Scientist: The target is the N-terminal Ras-GEF domain of human Ral guanine nucleotide dissociation stimulator: KVRTVKAGTLEKLVEHLVPAFQGSDLSYVTIFLCTYRAFTTTQQVLDLLFKRYGRCDALTASSRYGCILPYSDEDGGPQDQLKNAISSILGTWLDQYSEDFCQPPDFPCLKQLVAYVQLNMPGSDLERRAHLLLAQLE

The starting binder is this nanobody: EVQLVESGGRLVRTGGSLRLSCAASGSTFSIDAYGWFRQAPGKEREVVALILARLGPTWHADFVKGRFTISRDNAKNTVYLQMNSLKPEDTAVYYCAAFDRRHRAVYWGQGTQVTVSS

The two are predicted to dock like this:
């Protein structure tokens, strides 16, 4: 099966991960995770992903522009769906390519992941898995 | 190790068509994806198209959408790039890449020159 996905600058490629997952274009996510190292770094991908899907402060919360609100809303709501998509993408990445996060000696990508999930997805399985990996490496 | 050999690059006129080939050899069983990249003089290498090795899903950059098609012949272990409606801005050295999950490595071919004249 042949699929054409939207592409552009690196920012657009990274930002498309969430809409592709939500739209059930899982081959885009798979293709990206298999191939991104040829045109960018893990650090740049994380920087862009967490910038685009970072926490909203109270001033921007009313925009609902694809950012993570400082509070949990209702189960199954747009915030819950956004967090689930991001968690699934990061979880797949950690499952299949955990070594991307394991850059010695100080593991900056893994620490960034831990910080992001602690802030935005406290108590999640992803937080536990990321924290365990970091503890194992240190 | 994996070796990649590109072929088919040549001079073509605007609006013309060309098919590039990339023959893969060596230990290809661990390759998850292949791709075509290009690099014009003075510019950074950019991704053109990607294909998953086993499943077949493809991706194409917007600047080639509808004009270029990546494909793979599993029996010949060869990746193709069909290039239609060529434009002068498509002029570049085109590189084949193979993405090896087990070794976390990207293998590159030597490149093949495509020149599109007015």
């Amino acid at each position: 099966k042949v699929r054409t996905v939207k592409a552009g600058t690196l920012e657009k490629l990274v930002e498309h991960l969430v809409p592709a997952f939500q739209g059930s274009d899982l081959s885009y996510v798979t293709i990206f995770l298999c191939t991104y190292r040829a045109f960018t770094t893990t650090q740049q991908v994380l920087d862009l992903l967490f910038k685009r899907y970072g926490r909203c402060d109270a001033l921007t919360a009313s925009s609902r522009y694809g950012c993570i609100l400082p509070y949990s809303d209702e189960d199954g709501g747009p915030q819950d769906q956004l967090k689930n998509a991001i968690s699934s993408i990061l979880g797949t990445w950690l499952d299949q390519y955990s070594e991307d996060f394991c850059q010695p000696p100080d593991f900056p990508c893994l620490k960034q992941l831990v910080a992001y999930v602690q802030l935005n997805m406290p108590g999640s399985d992803l937080e536990r898995r990321a924290h365990l990996l970091l503890a194992q490496l240190e | 190790e994996v070796q990649l050999v590109e072929s088919g690059g040549r001079l073509v006129r605007t609006g013309g068509s060309l098919r590039l080939s990339c023959a893969a050899s060596g230990s290809t069983f661990s390759i998850d994806a292949y791709g075509w990249f290009r690099q014009a003089p003075g510019k950074e290498r950019e991704v053109v198209a990607l294909i998953l090795a086993r499943l077949g899903p493809t991706w194409h950059a917007d600047f080639v959408k509808g004009r270029f098609t990546i494909s793979r012949d599993n029996a010949k272990n060869t990746v193709y790039l069909q290039m239609n409606s060529l434009k002068p801005e498509d002029t570049a050295v085109y590189y084949c890449a193979a993405f090896d999950r087990r070794h976390r490595a990207v293998y590159w071919g030597q490149g093949t020159q495509v020149t599109v004249s007015s």

How does it sit?

Colleague: Mostly against helices. Numbering each chain sequentially, its CDR2 residues Leu50, Leu52, Pro57 and Trp59 cover a patch around target Ile31. In CDR3, Phe99 and Val106 meet target Ala38, as do framework Phe37 and Trp108. Binder Arg101 and Arg104 reach the target's stretch from Gln96 to Asp100. All structures and outcomes here are computed predictions, unverified by measurement.

Scientist: Each round swaps binder residues in the best design so far, the reference. Can Ala33Thr/Trp59Asp be regarded as beneficial?

Colleague: No, it is predicted to be very detrimental. Ala33 only grazes the target, while Trp59 rests against target Leu13, Tyr28 and Ile31. Afterward, no reliable pose emerges. A charge probably suits that greasy patch poorly, though neither swap is isolated.

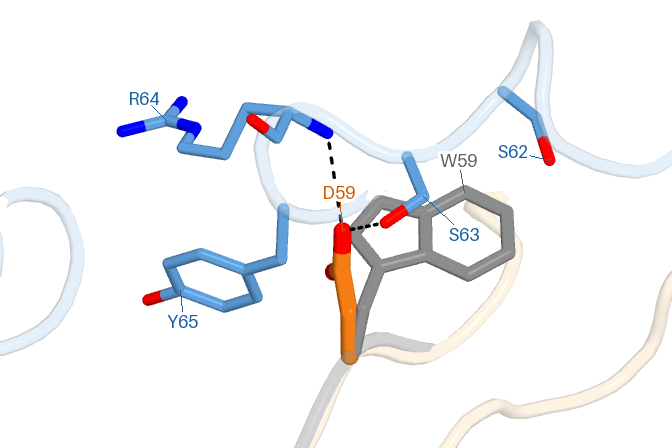
Trp59Asp, with the old binder overlaid on the new pose: old side chain gray, new orange, and target Ser62 through Tyr65 blue. Throughout, dashed lines are the polar contacts of just the one model drawn; the text follows the consensus of the predictions, so the two can differ.

Scientist: How would you classify the effect of Arg101Lys on binding?

Colleague: Essentially unchanged, as modelled. Arginine hydrogen-bonds to target Gln96's backbone and touches Tyr97. Lysine, also long and positive, engages both residues too. The reference stays.

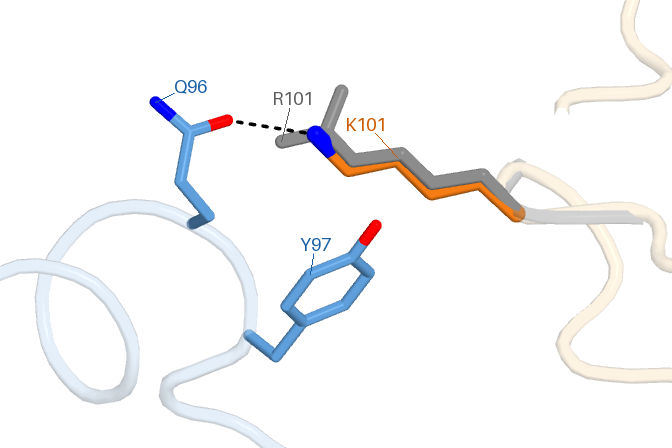
Arg101Lys with target Gln96 and Tyr97.

Scientist: What would you expect Pro57Ala/Trp59Gln to do to binding strength?

Colleague: Probably nothing. Alanine loosens proline's contact with target Ser27, and glutamine loses target Leu13 but keeps Tyr28 and Ile31. An aromatic ring seems dispensable in this pairing.

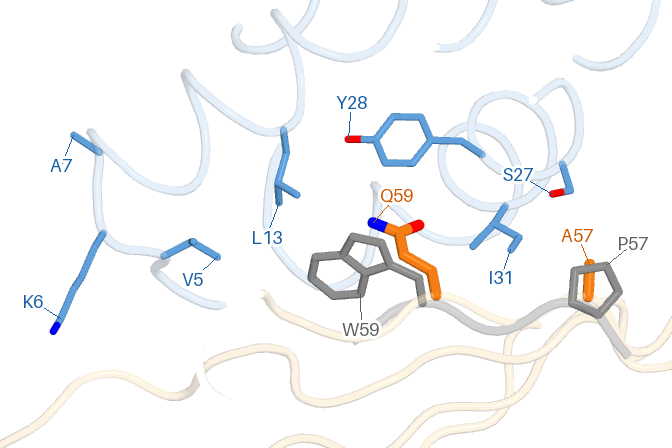
Pro57Ala/Trp59Gln with target Leu13, Ser27, Tyr28 and Ile31.

Scientist: Is Pro57Ile likely to make the binder stickier?

Colleague: No, likely far less sticky. Proline lies against target Ser27, whereas isoleucine leaves no dependable pose. Perhaps a bulky, branched side chain doesn't fit there.

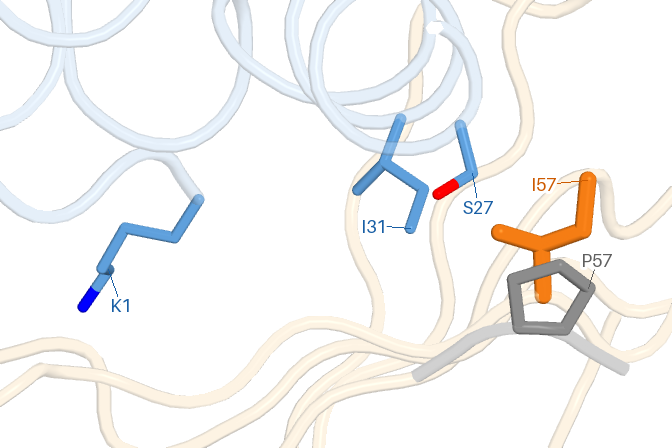
Pro57Ile with target Lys1, Ser27 and Ile31.

Scientist: Would Leu52Ser/Pro57Ile benefit engagement?

Colleague: No, a large loss is predicted, again without a trustworthy pose. Leu52's nonpolar contact with target Thr30 and Ile31 may matter, but Pro57Ile alone could explain this.

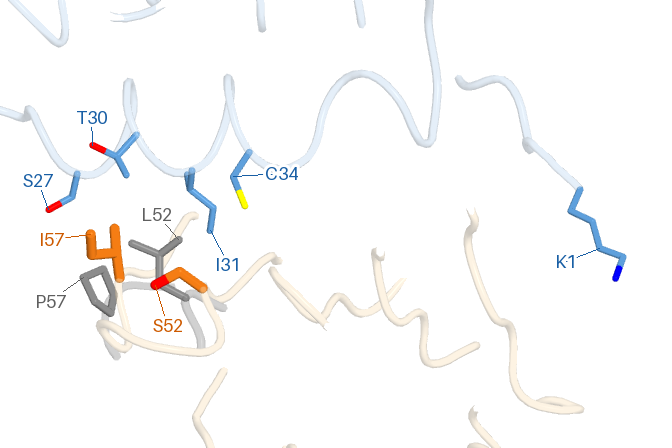
Leu52Ser/Pro57Ile with target Ser27, Thr30 and Ile31.

Scientist: Is binding increased, decreased or unchanged with Pro57Ser/Thr58Pro?

Colleague: Decreased, in the prediction. Serine hydrogen-bonds to target Ser27, and position 58 still just brushes target Ile31. However, the pose shifts and binder Val106 leaves target Ala38, possibly because moving the proline reshapes CDR2.

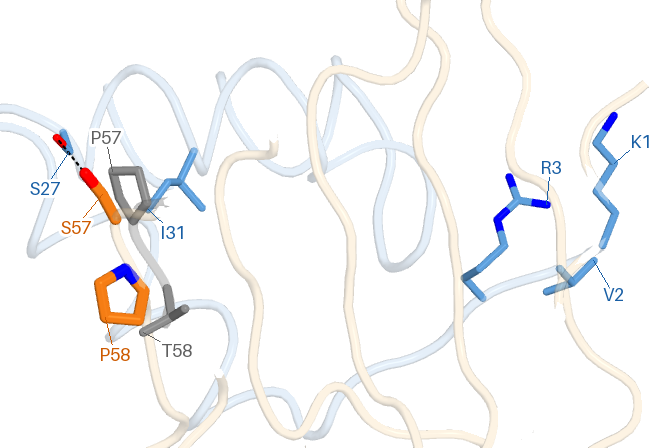
Pro57Ser/Thr58Pro with target Ser27 and Ile31.

Scientist: What should Leu52Asn/Arg104Pro do to binding?

Colleague: Probably weaken it greatly. It removes leucine's packing on target Thr30 and Ile31 and arginine's salt bridges to target Glu99 and Asp100, and the binder cannot be placed reliably. Either swap could be responsible.

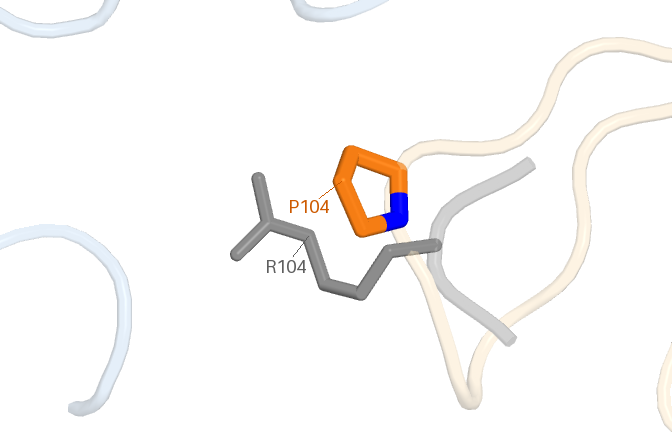
Arg104Pro, with the old binder overlaid on the new pose and no target residue near enough to draw.

Scientist: Is Thr58Pro/Arg101Lys likely to be stickier?

Colleague: No, likely unchanged. Lysine preserves arginine's contacts, and position 58 remains marginal. Binder Trp59 loses target Ile31 while the framework gains target Thr4 and Val5, perhaps an even trade.

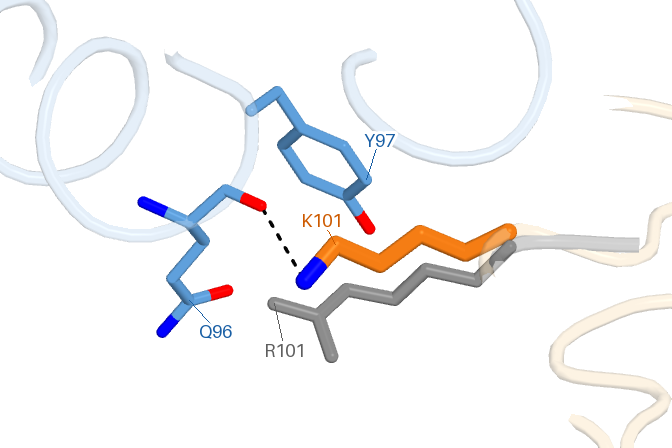
Arg101Lys beside target Gln96 and Tyr97.

Scientist: Can Asp32Glu/Leu55Gly be considered beneficial?

Colleague: Yes, it is predicted to help, and becomes the reference. In CDR1, Asp32 hardly reaches target Cys34 and Tyr97. Glutamate, one carbon longer, packs against both and hydrogen-bonds to that tyrosine. Position 55 has no lasting contact either way. Added reach is a plausible cause, though glycine may contribute.

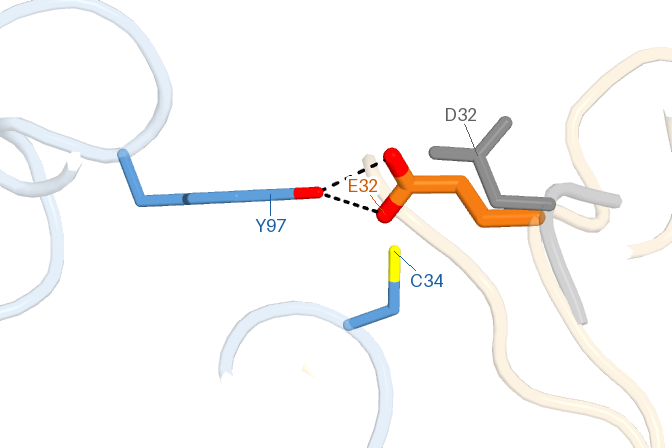
Asp32Glu with target Cys34 and Tyr97.

Scientist: How would you classify Pro57Ser alone?

Colleague: Predicted binding is slightly increased, and the swap carries forward. Proline's packing on target Ser27 gives way to glancing contact with Ser27 and Ile31, which doesn't explain the gain.

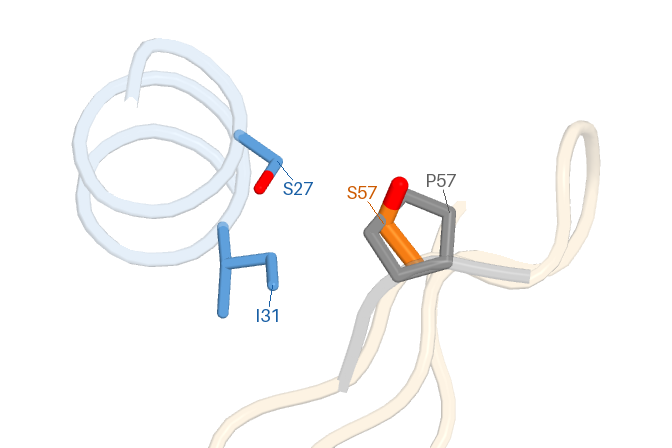
Pro57Ser with target Ser27 and Ile31.

Scientist: What do you expect from Asp100Glu/Arg101Lys?

Colleague: Probably stronger binding, so both join the reference. Binder position 100 makes no steady contact before or after. Lysine holds target Gln96 and Tyr97 but drops the salt bridge that Arg101 now makes to target Glu99. Meanwhile, binder Arg104 gains a hydrogen bond to target Leu33's backbone and packing against Arg37 and Tyr97. Since Arg101Lys alone is neutral in the starting design, the glutamate or the combination may reseat CDR3.

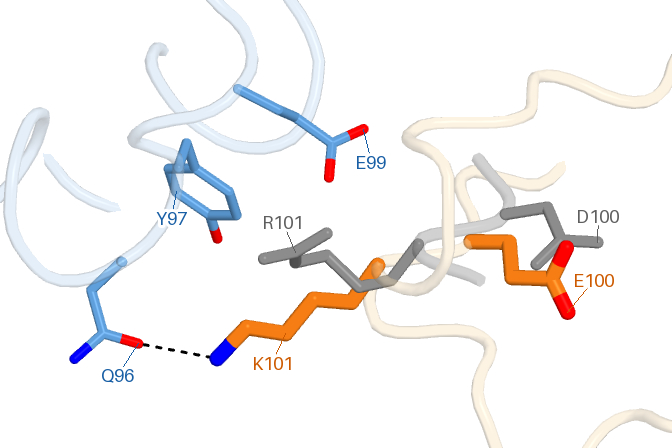
Asp100Glu/Arg101Lys with target Gln96, Tyr97 and Glu99.

Scientist: Would Glu32Leu/Phe99His make it stickier?

Colleague: No, likely much less sticky. Leucine cannot supply glutamate's hydrogen bond and only skims target Cys34 and Tyr97. Histidine keeps phenylalanine's contacts with target Thr35 and Ala38, but is more polar. Binder Lys101 also loses its partners, and either swap may be responsible.

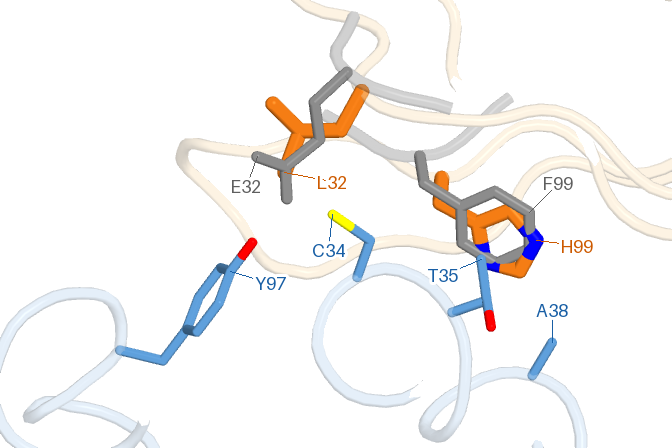
Glu32Leu/Phe99His with target Cys34, Thr35, Ala38 and Tyr97.

Scientist: Is His103Asp/Val106Thr beneficial?

Colleague: No, it is predicted to be inconsequential. Position 103 grazes target Glu99 either way, and threonine gives up what is by now a faint touch on target Ala38. Both CDR3 positions look peripheral.

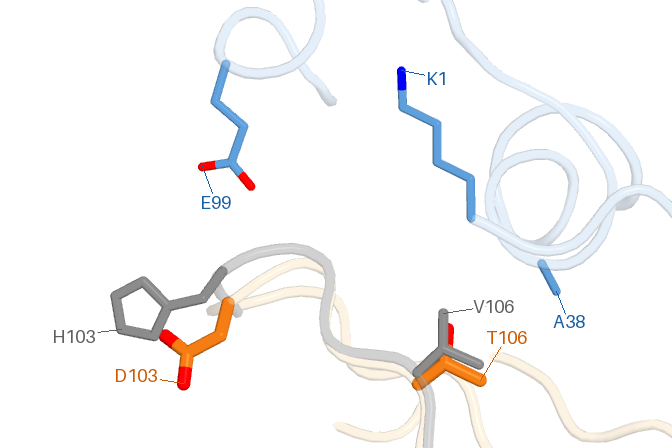
His103Asp/Val106Thr with target Lys1, Ala38 and Glu99.

Scientist: Does Thr58Pro/His103Asn leave binding increased, decreased or unchanged?

Colleague: Decreased, as computed. Neither position has much contact before or after, yet binder Lys101 and Arg104 lose their hydrogen bonds to target Gln96 and Leu33. The effect seems indirect. Both variants pairing binder Pro58 with Ser57 fare worse, unlike the one with Pro57.

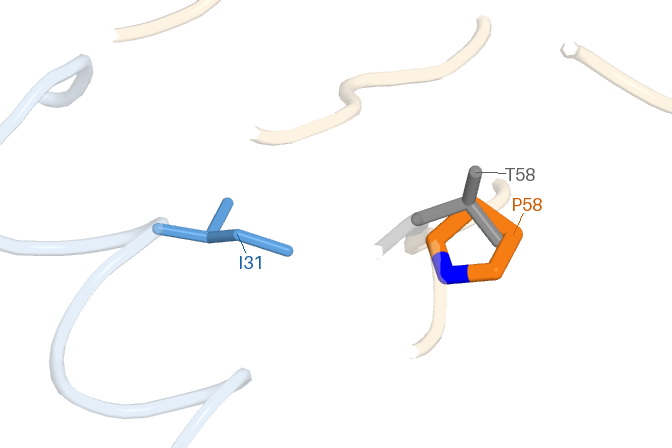
Thr58Pro with target Ile31.

Scientist: What would Ser57Pro do, if anything?

Colleague: Probably nothing, so serine stays. Proline restores packing against target Ser27, while binder Trp59 trades target Leu13 for Val5. This suggests serine's earlier advantage is marginal.

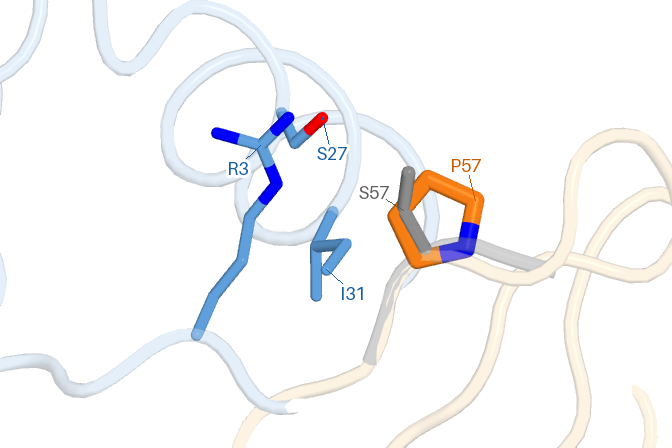
Ser57Pro with target Arg3, Ser27 and Ile31.

Scientist: Is Glu32Asp/Trp59Leu likely to make it stickier?

Colleague: No, likely far less sticky. Aspartate loses target Tyr97, and leucine keeps target Tyr28 and Ile31 but loses Leu13. Glutamine at 59 loses that same contact without evident cost, so I suspect the shortened acid, though this round doesn't separate them.

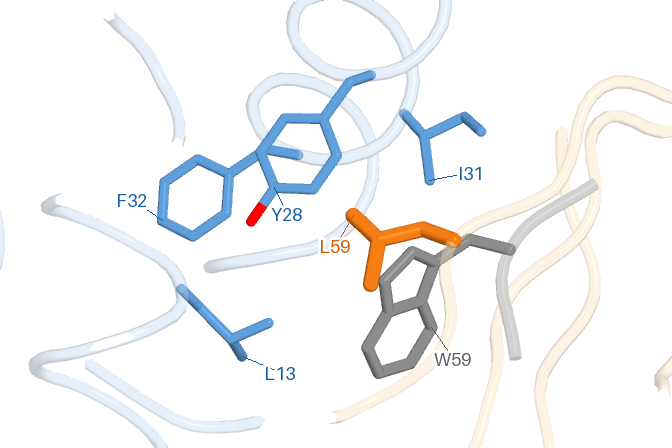
Trp59Leu with target Leu13, Tyr28, Ile31 and Phe32.

Scientist: Can Arg104Ile be regarded as beneficial?

Colleague: No, it is predicted to be detrimental. Isoleucine still touches target Arg37 and removes the like charge beside it, but forfeits the salt bridge to target Asp100, the hydrogen bond to Leu33 and packing on Tyr97 and Glu99. Those apparently outweigh any repulsion.

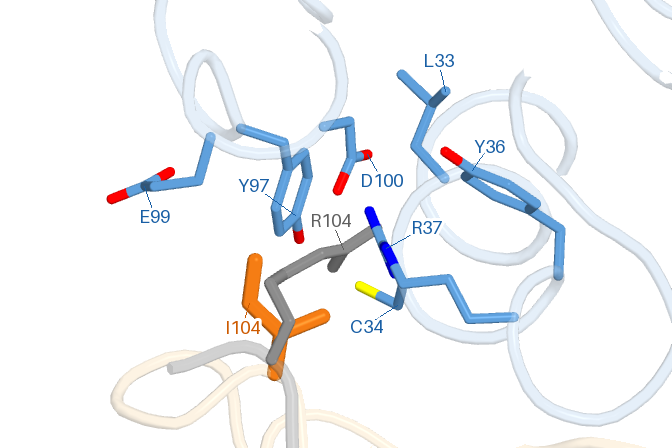
Arg104Ile with target Leu33, Arg37, Tyr97, Glu99 and Asp100.

Scientist: How would you classify Glu32Thr/Arg104Glu?

Colleague: Expected binding is greatly decreased, with no credible pose. Threonine may be too short to replace glutamate at target Tyr97, and position 104 turns negative where arginine pairs with target Asp100. Both could hurt.

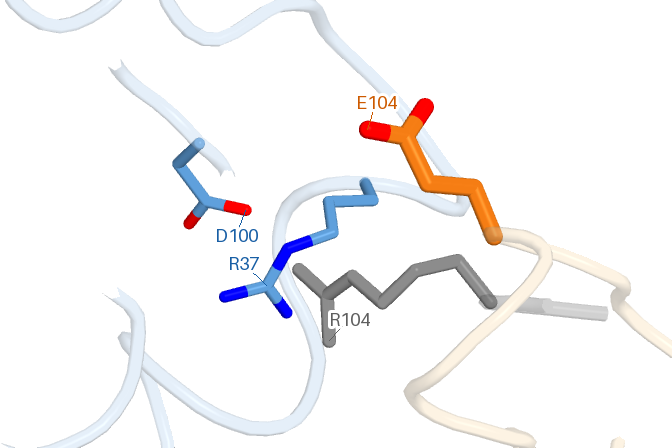
Arg104Glu with target Arg37 and Asp100, the old binder overlaid on the new pose.

Scientist: Which design ranks highest overall?

Colleague: The one carrying Asp32Glu/Leu55Gly/Pro57Ser/Asp100Glu/Arg101Lys, which has a confidently modelled interface and is predicted to bind far better than the start: EVQLVESGGRLVRTGGSLRLSCAASGSTFSIEAYGWFRQAPGKEREVVALILARGGSTWHADFVKGRFTISRDNAKNTVYLQMNSLKPEDTAVYYCAAFEKRHRAVYWGQGTQVTVSS

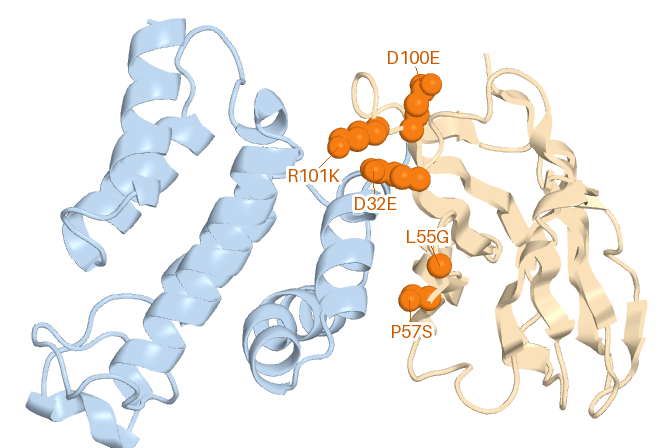
The whole final complex, target pale blue and binder pale orange, with side chains that differ from the start as orange spheres.

Scientist: So what does this target want from a binder?

Colleague: The predictions favor a nonpolar core, with binder Leu50, Leu52 and Trp59 around target Ile31, and binder Phe37, Phe99 and Trp108 around target Ala38. That rests mainly on contacts, and glutamine can be tolerated at 59.

Beside the core, they favor long polar side chains: glutamate at 32 to reach target Tyr97, lysine or arginine at 101 for target Gln96, and arginine at 104 for target Asp100. Binder position 57 does best when compact. Binder Gly55 and Glu100 accompany gains without steady contacts, and their separate effects are unknown.

They disfavor isoleucine at 57 or 104. On evidence from paired swaps only, they also argue against shorter side chains at 32, polar ones at 52, proline following Ser57, aspartate at 59, histidine at 99, and proline or glutamate at 104.